Engineer: The nanobody covers a face of the RNA-binding protein KhpA made of helices, the loop between them and a neighbouring strand, with hydrophobic side chains bordered by charged ones.

The target sequence is: MTDYVDLTHFIAERIVSNKEAIEVQSQPRGRSTIVRLHVADEDMGKIIGKNGRNVEAIRAVVRAAGLRHHERVQVELKDRA

The starting nanobody is: QWQLVESGGGLVQAGGSLRLSCTASGFTVSRHHTGWYRQTAGNEREWVAFISKSGVTTYADSVKGRFTISRDNAKNTVYLQMNSLKPEDTAVYYCAALDFSGRGASNLRIYWGQGTPVTVSS

The two are predicted to dock like this:
Amino acid sequence: MTDYVDLTHFIAERIVSNKEAIEVQSQPRGRSTIVRLHVADEDMGKIIGKNGRNVEAIRAVVRAAGLRHHERVQVELKDRA
Amino acid sequence: QWQLVESGGGLVQAGGSLRLSCTASGFTVSRHHTGWYRQTAGNEREWVAFISKSGVTTYADSVKGRFTISRDNAKNTVYLQMNSLKPEDTAVYYCAALDFSGRGASNLRIYWGQGTPVTVSS
């Protein structure tokens, strides 16, 4: 079973400076699993990346992992833990 | 609708200073993360600086110590003070604001201004 929380956390660790402030949680929303990602304010620019590419890449990888297991998984970047 | 309008760009000699302004409408700058990106010819936009809704400022390594982001809540405006400018700072500078109110694939929207060009000559 793929742990979408661990996958999201792993990717975020490679992008941010403050790894200790990364928070990732999941919860159901209807037929989907929502993975909530929070990073320190100092890393918000890095997690978004050039033209939003980093946050979109995180969403794409985690969504693809979900599709392999017939699950709808969406990553939401949050501005507060 | 959220809008961002940049101003203050121009031509400046190396070692000089400029202050960029970004005036927002449709939202309150102090309630959102806002910041600056820049784009050089042939490259993607890169992050320069952010100010969080709580007021925490952060900078790309290439500008630390030279650039300062700030905001004036009464004017609903975010500033980028750029000192000790180098030719490498030549770019179009874009103001950005983050909207986390969406859900799913649209949970984060990034609103961009039109950009203000900065040229640093040697």
């Amino acid at each position: 079973m793929t742990d979408y929380v661990d996958l999201t956390h792993f990717i975020a660790e490679r992008i941010v400076s403050n790894k200790e402030a990364i928070e990732v949680q999941s919860q159901p929303r209807g037929r989907s699993t929502i993975v909530r990602l929070h990073v320190a304010d100092e890393d918000m620019g890095k997690i978004i990346g050039k033209n939003g590419r980093n946050v979109e890449a995180i969403r794409a990888v985690v969504r693809a992992a979900g599709l392999r297991h017939h699950e709808r998984v969406q990553v939401e970047l949050k501005d507060r833990a | 609708q959220w809008q961002l309008v940049e101003s203050g760009g121009g031509l400046v000699q190396a070692g000089g200073s400029l202050r960029l302004s970004c005036t927002a409408s449709g939202f309150t700058v102090s309630r959102h993360h806002t910041g600056w990106y820049r784009q050089t010819a042939g490259n993607e936009r890169e992050w320069v600086a952010f100010i969080s809704k709580s007021g925490v400022t952060t900078y790309a390594d290439s500008v630390k110590g030279r650039f300062t982001i700030s905001r004036d809540n009464a004017k609903n405006t975010v500033y980028l003070q750029m000192n000790s400018l180098k030719p490498e700072d030549t770019a179009v500078y874009y103001c950005a604001a983050l909207d986390f109110s969406g859900r799913g694939a649209s949970n984060l929207r990034i609103y961009w201004g039109q950009g203000t060009p900065v040229t640093v000559s040697s």

How do they meet?

Analyst: Numbering each chain sequentially, without an antibody scheme, the binder's CDR2 lies over target D41 to I48, while CDR3 reaches target I48, R59 and E76 to D79. All structures and binding changes here are computed, not measured.

Engineer: Take T58->K + N107->L. Binder T58 touches target E42, and N107 lies against target E76, hydrogen bonding to R59 and the L77 backbone. What happens?

Analyst: The mutant ranks lower than the start and has no reliable pose. Leucine cannot make asparagine's side-chain hydrogen bonds, but either substitution could be responsible.

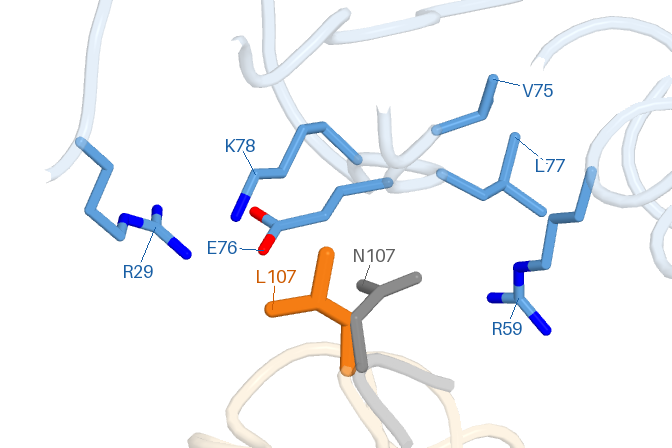
N107->L is laid onto the earlier pose near target R59, E76 and L77, with the old side chain gray, the new orange and target residues blue. Only one of the repeated predictions is pictured each time, with dashes for its possible hydrogen bonds; some don't hold up in repeat predictions, and the text doesn't count them.

Engineer: What about R103->Q in CDR3? That arginine rests against target R29, another positive charge.

Analyst: Predicted affinity is about the same, so the start remains the running best. Q103 still touches R29, and binder K53 gains a hydrogen bond to the target's R80 backbone. The like charges apparently cost little.

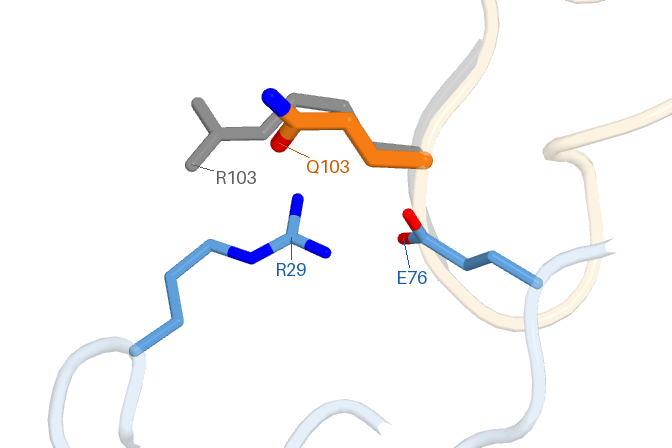
R103->Q is shown with target R29 and E76.

Engineer: And A105->Y + L108->W? In CDR3, A105 grazes target R59 and L108 sits on target I48.

Analyst: Predicted affinity is lower, and the binder's placement is uncertain. Either large ring might crowd the interface.

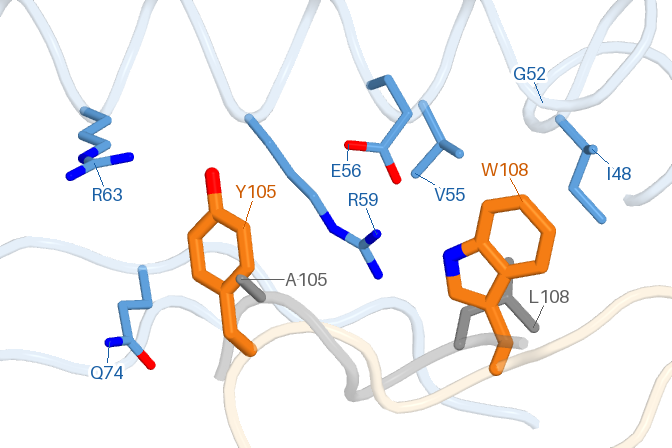
A105->Y + L108->W is shown with target I48, E56, R59 and R63.

Engineer: How does L98->I + G104->Q fare? Also in CDR3, L98 contacts target I48, and the G104 backbone hydrogen bonds to target E76.

Analyst: It ranks lower, with no dependable structure. Isoleucine branches closer to the backbone and glutamine is less flexible there than glycine, so either could disturb the loop.

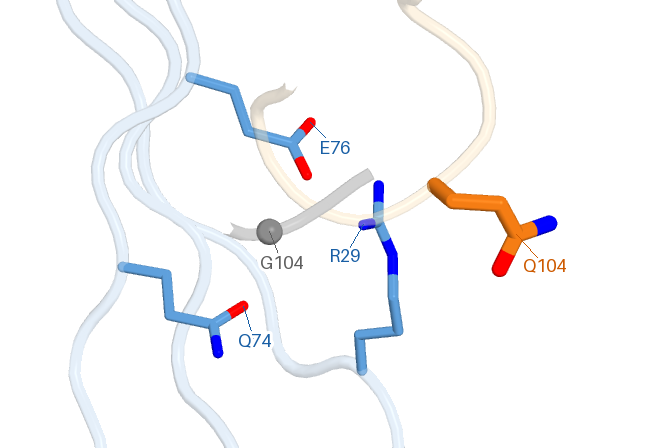
G104->Q is laid onto the earlier pose near target R29, Q74 and E76.

Engineer: Suppose we use R103->D + A105->Y, changing the residues beside target R29 and R59?

Analyst: This also ranks lower, and its contacts are unclear. Aspartate might attract R29, but the pair shows no net benefit. Tyrosine at 105 is a suspect, though it is not tested alone.

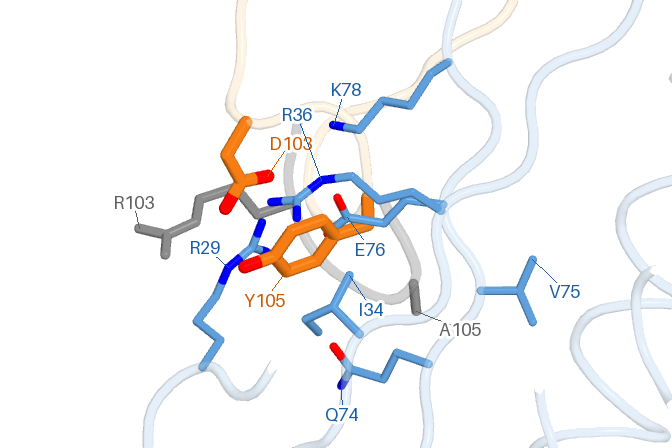
R103->D + A105->Y is laid onto the earlier pose near target R29, Q74 and E76.

Engineer: What of F100->R + N107->D? F100 in CDR3 nestles among target M44, L77, K78 and D79, while N107 bridges target R59 and L77.

Analyst: The result is lower predicted affinity, without a trustworthy pose. Losing either the aromatic packing or asparagine's hydrogen bond donor could explain it.

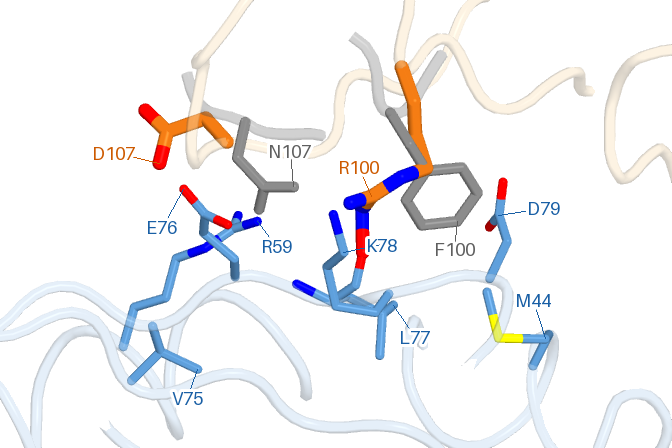
F100->R + N107->D is shown with target M44, R59, L77 and D79.

Engineer: And K53->E + G104->N? K53 in CDR2 forms a salt bridge with target D79, and G104 bonds to target E76.

Analyst: It ranks lower than the start and cannot be placed confidently. Glutamate may repel D79, but the loss of glycine confounds that reading.

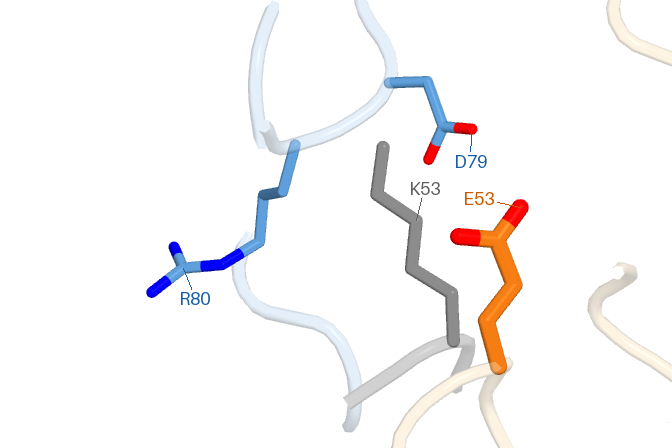
K53->E is shown with target D79 and R80.

Engineer: What does K53->Y do alone, replacing that same partner of target D79?

Analyst: It ranks higher and becomes the running best. Y53 lies against target R80, while binder R31 and H33 gain hydrogen bonds to target R80 and the D79 backbone, respectively. Binder V56 picks up target E42, and binder E44 loses its packing against target R53. A ring against arginine, with those neighbouring bonds, seems to outweigh the salt bridge.

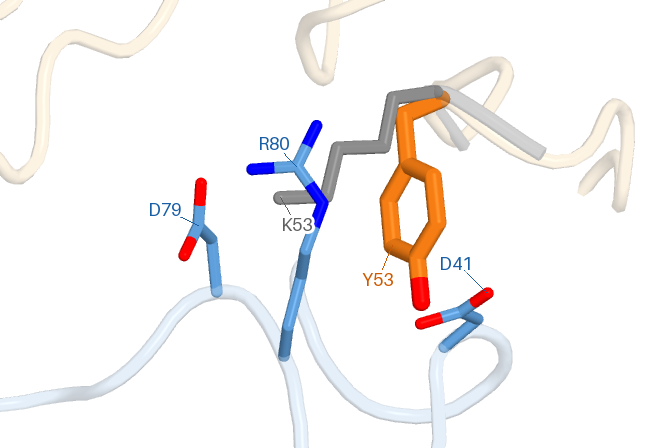
K53->Y is shown with target D41, D79 and R80.

Engineer: From there, how about Y53->K + R103->P, at the contacts with target R80 and R29?

Analyst: Predicted affinity is far lower, and no pose is convincing. Restoring lysine presumably gives up tyrosine's gain, and proline may also distort CDR3.

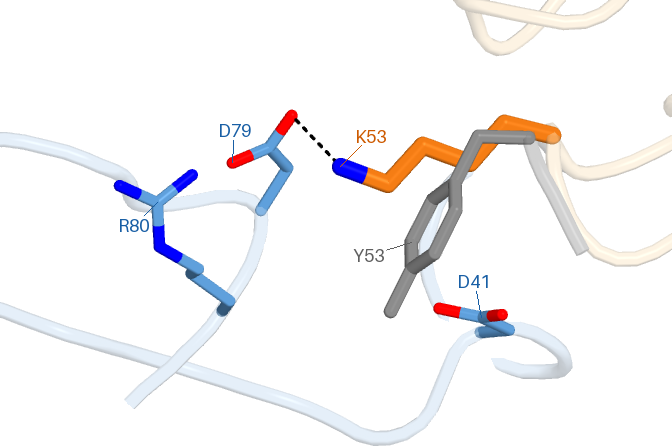
Y53->K is shown with target D41, D79 and R80.

Engineer: What about G104->H by itself, where the backbone bonds to target E76?

Analyst: It ranks far lower. The geometry is unresolved, but this single substitution shows that the position matters. Probably the loop needs glycine's backbone freedom or lacks room for a side chain.

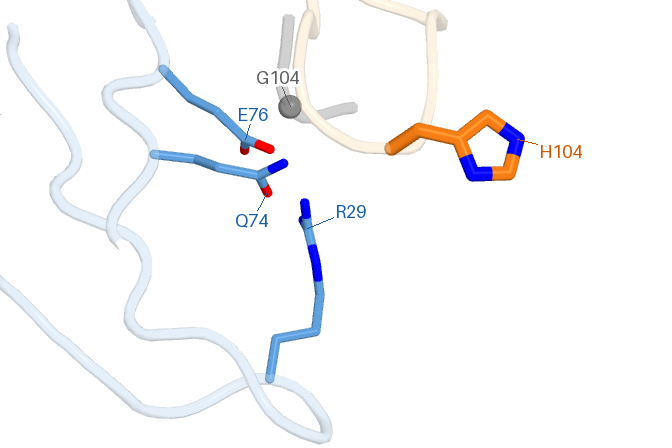
G104->H is laid onto the earlier pose near target R29, Q74 and E76.

Engineer: And L98->I + G104->H, also changing the leucine against target I48?

Analyst: Again it ranks far lower than the running best, with no settled pose. Histidine alone produces such a drop, so this says little about isoleucine.

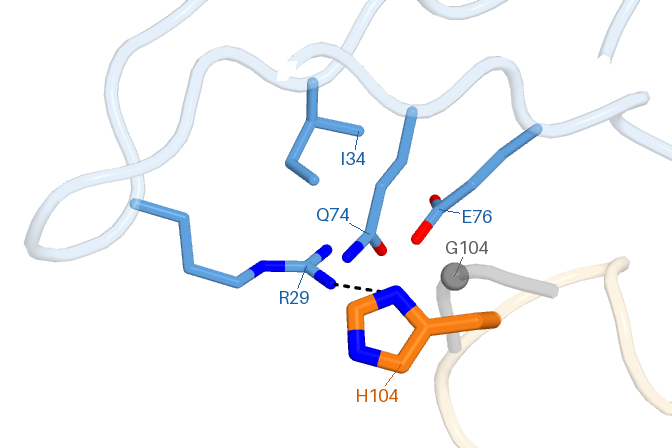
G104->H is shown with target R29, I34, Q74 and E76.

Engineer: How does G104->R fare, given that the glycine's partner, target E76, is acidic?

Analyst: Predicted affinity is far lower, and the contacts cannot be read reliably. Any attraction to E76 seems unable to offset the loss of glycine, consistent with the glutamine, asparagine and histidine mutants.

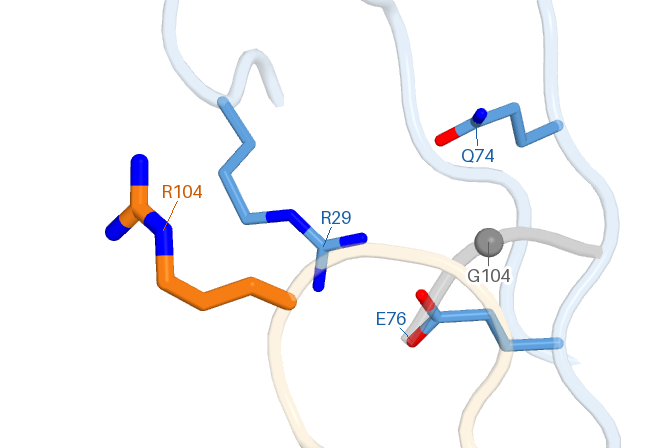
G104->R is laid onto the earlier pose near target R29, Q74 and E76.

Engineer: Consider Y53->R + N107->E. The tyrosine touches target R80, and the asparagine bonds to target R59 and L77.

Analyst: That pair ranks far lower and yields no credible pose. Arginine could repel R80, while the longer glutamate side chain cannot donate a hydrogen bond to L77. Their effects are not separated.

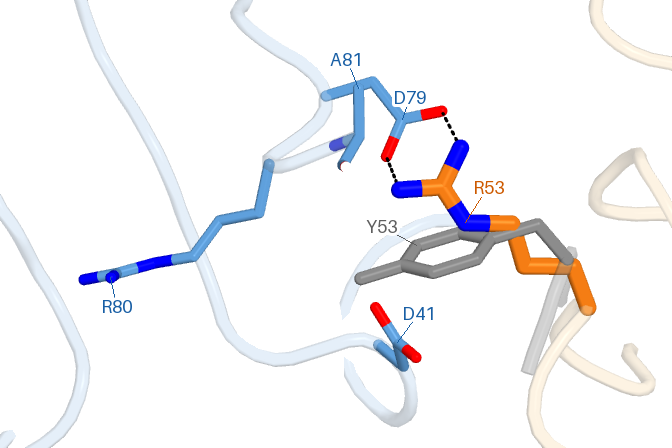
Y53->R is shown with target D41, D79, R80 and A81.

Engineer: What about R31->E + S54->R? R31 in CDR1 makes a backbone hydrogen bond to target R80, and S54 in CDR2 hydrogen bonds to target D41.

Analyst: Predicted affinity is higher, so both join Y53 in the running best. E31 keeps the backbone bond, and R54 forms a salt bridge with D41. Binder F50 and V56 lose contact with target I48 and E42, respectively. Better charge matching at either substituted site may explain the gain.

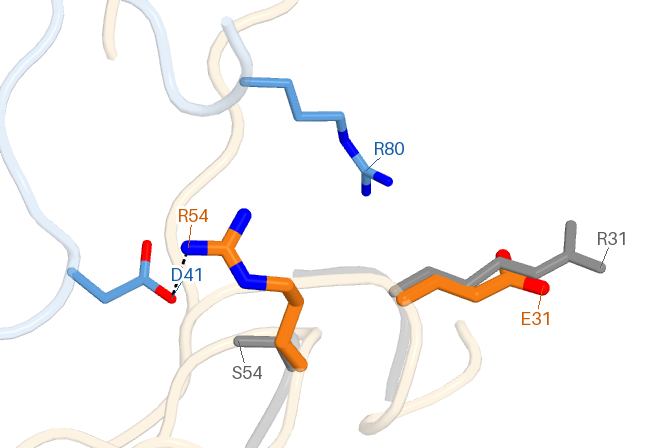
R31->E + S54->R is shown with target D41 and R80.

Engineer: And F100->L, replacing the ring among target M44, L77, K78 and D79?

Analyst: This mutant ranks lower. Leucine keeps L77 and D79 but misses M44 and K78, and framework residues R45 and E46 lose contacts with target N51 and K50. The smaller side chain probably fills the site less well.

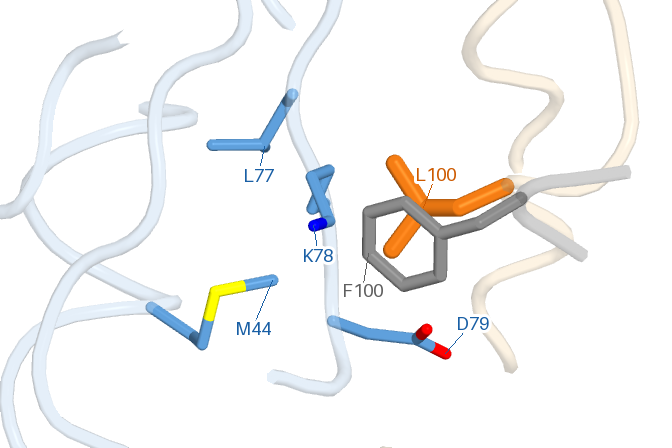
F100->L is shown with target M44, L77, K78 and D79.

Engineer: What happens with T58->S + A105->E? The threonine meets target E42, and the alanine just brushes target R59.

Analyst: It ranks far higher, and both substitutions carry forward. S58 still touches E42. E105 lies against target R59, R63 and Q74, making a backbone hydrogen bond to R59 and a salt bridge with R63. Binder K64 also approaches the like-charged target K46. An acid plausibly suits the arginine patch better than alanine or tyrosine, although serine may share the credit.

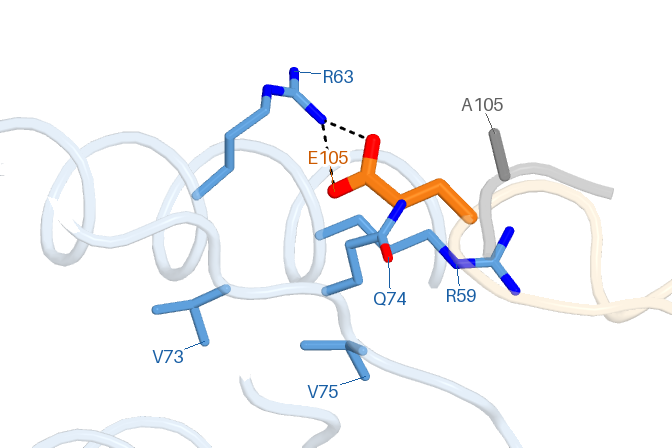
A105->E is shown with target R59, R63 and Q74.

Engineer: How about H33->I in CDR1? The histidine now touches target D41, M44 and D79.

Analyst: The ranking is essentially unchanged, and the running best keeps histidine. Isoleucine touches only M44, suggesting that the other contacts add little or that hydrophobic packing compensates.

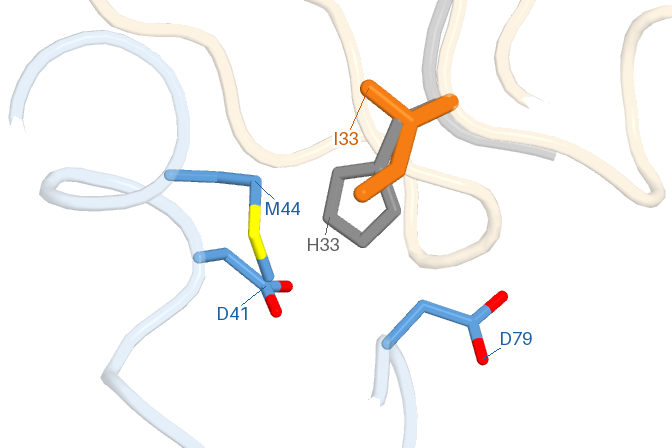
H33->I is shown with target D41, M44 and D79.

Engineer: Which design is best overall?

Analyst: The one carrying R31->E + K53->Y + S54->R + T58->S + A105->E. It ranks far higher than the start, and its interface is predicted with confidence.

Its sequence is: QWQLVESGGGLVQAGGSLRLSCTASGFTVSEHHTGWYRQTAGNEREWVAFISYRGVTSYADSVKGRFTISRDNAKNTVYLQMNSLKPEDTAVYYCAALDFSGRGESNLRIYWGQGTPVTVSS

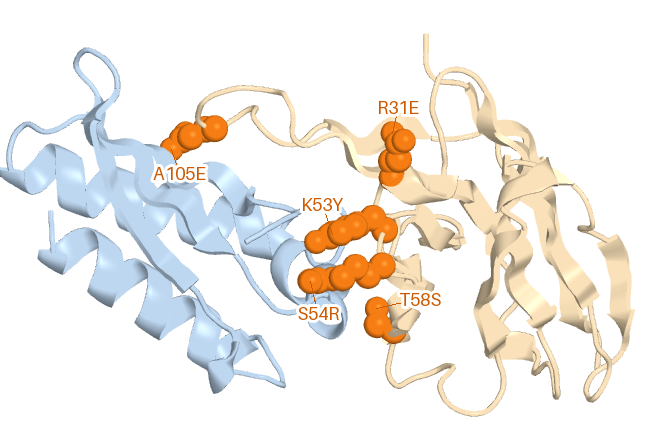
The final complex shows the target in pale blue and the binder in pale orange, with side chains that differ from the start as orange spheres.

Engineer: So what does this target want from a binder?

Analyst: The predictions favor glycine at binder position 104 beside target E76, phenylalanine at 100 against target M44 and L77 to D79, and tyrosine at 53 against target R80. Single substitutions support each of these.

Paired substitutions suggest matching the surrounding charges, with glutamate at binder 105 for target R59 and R63, arginine at 54 for target D41, and perhaps glutamate at 31 near target R80. They also argue, less directly, for keeping the binder's N107 amide and the leucines at 98 and 108 that cover target I48. Binder positions 33 and 103 tolerate isoleucine and glutamine, respectively.

The predictions disfavor replacing the binder's G104 or shrinking F100 to leucine and, more tentatively, putting large rings at 105 and 108 or proline at 103.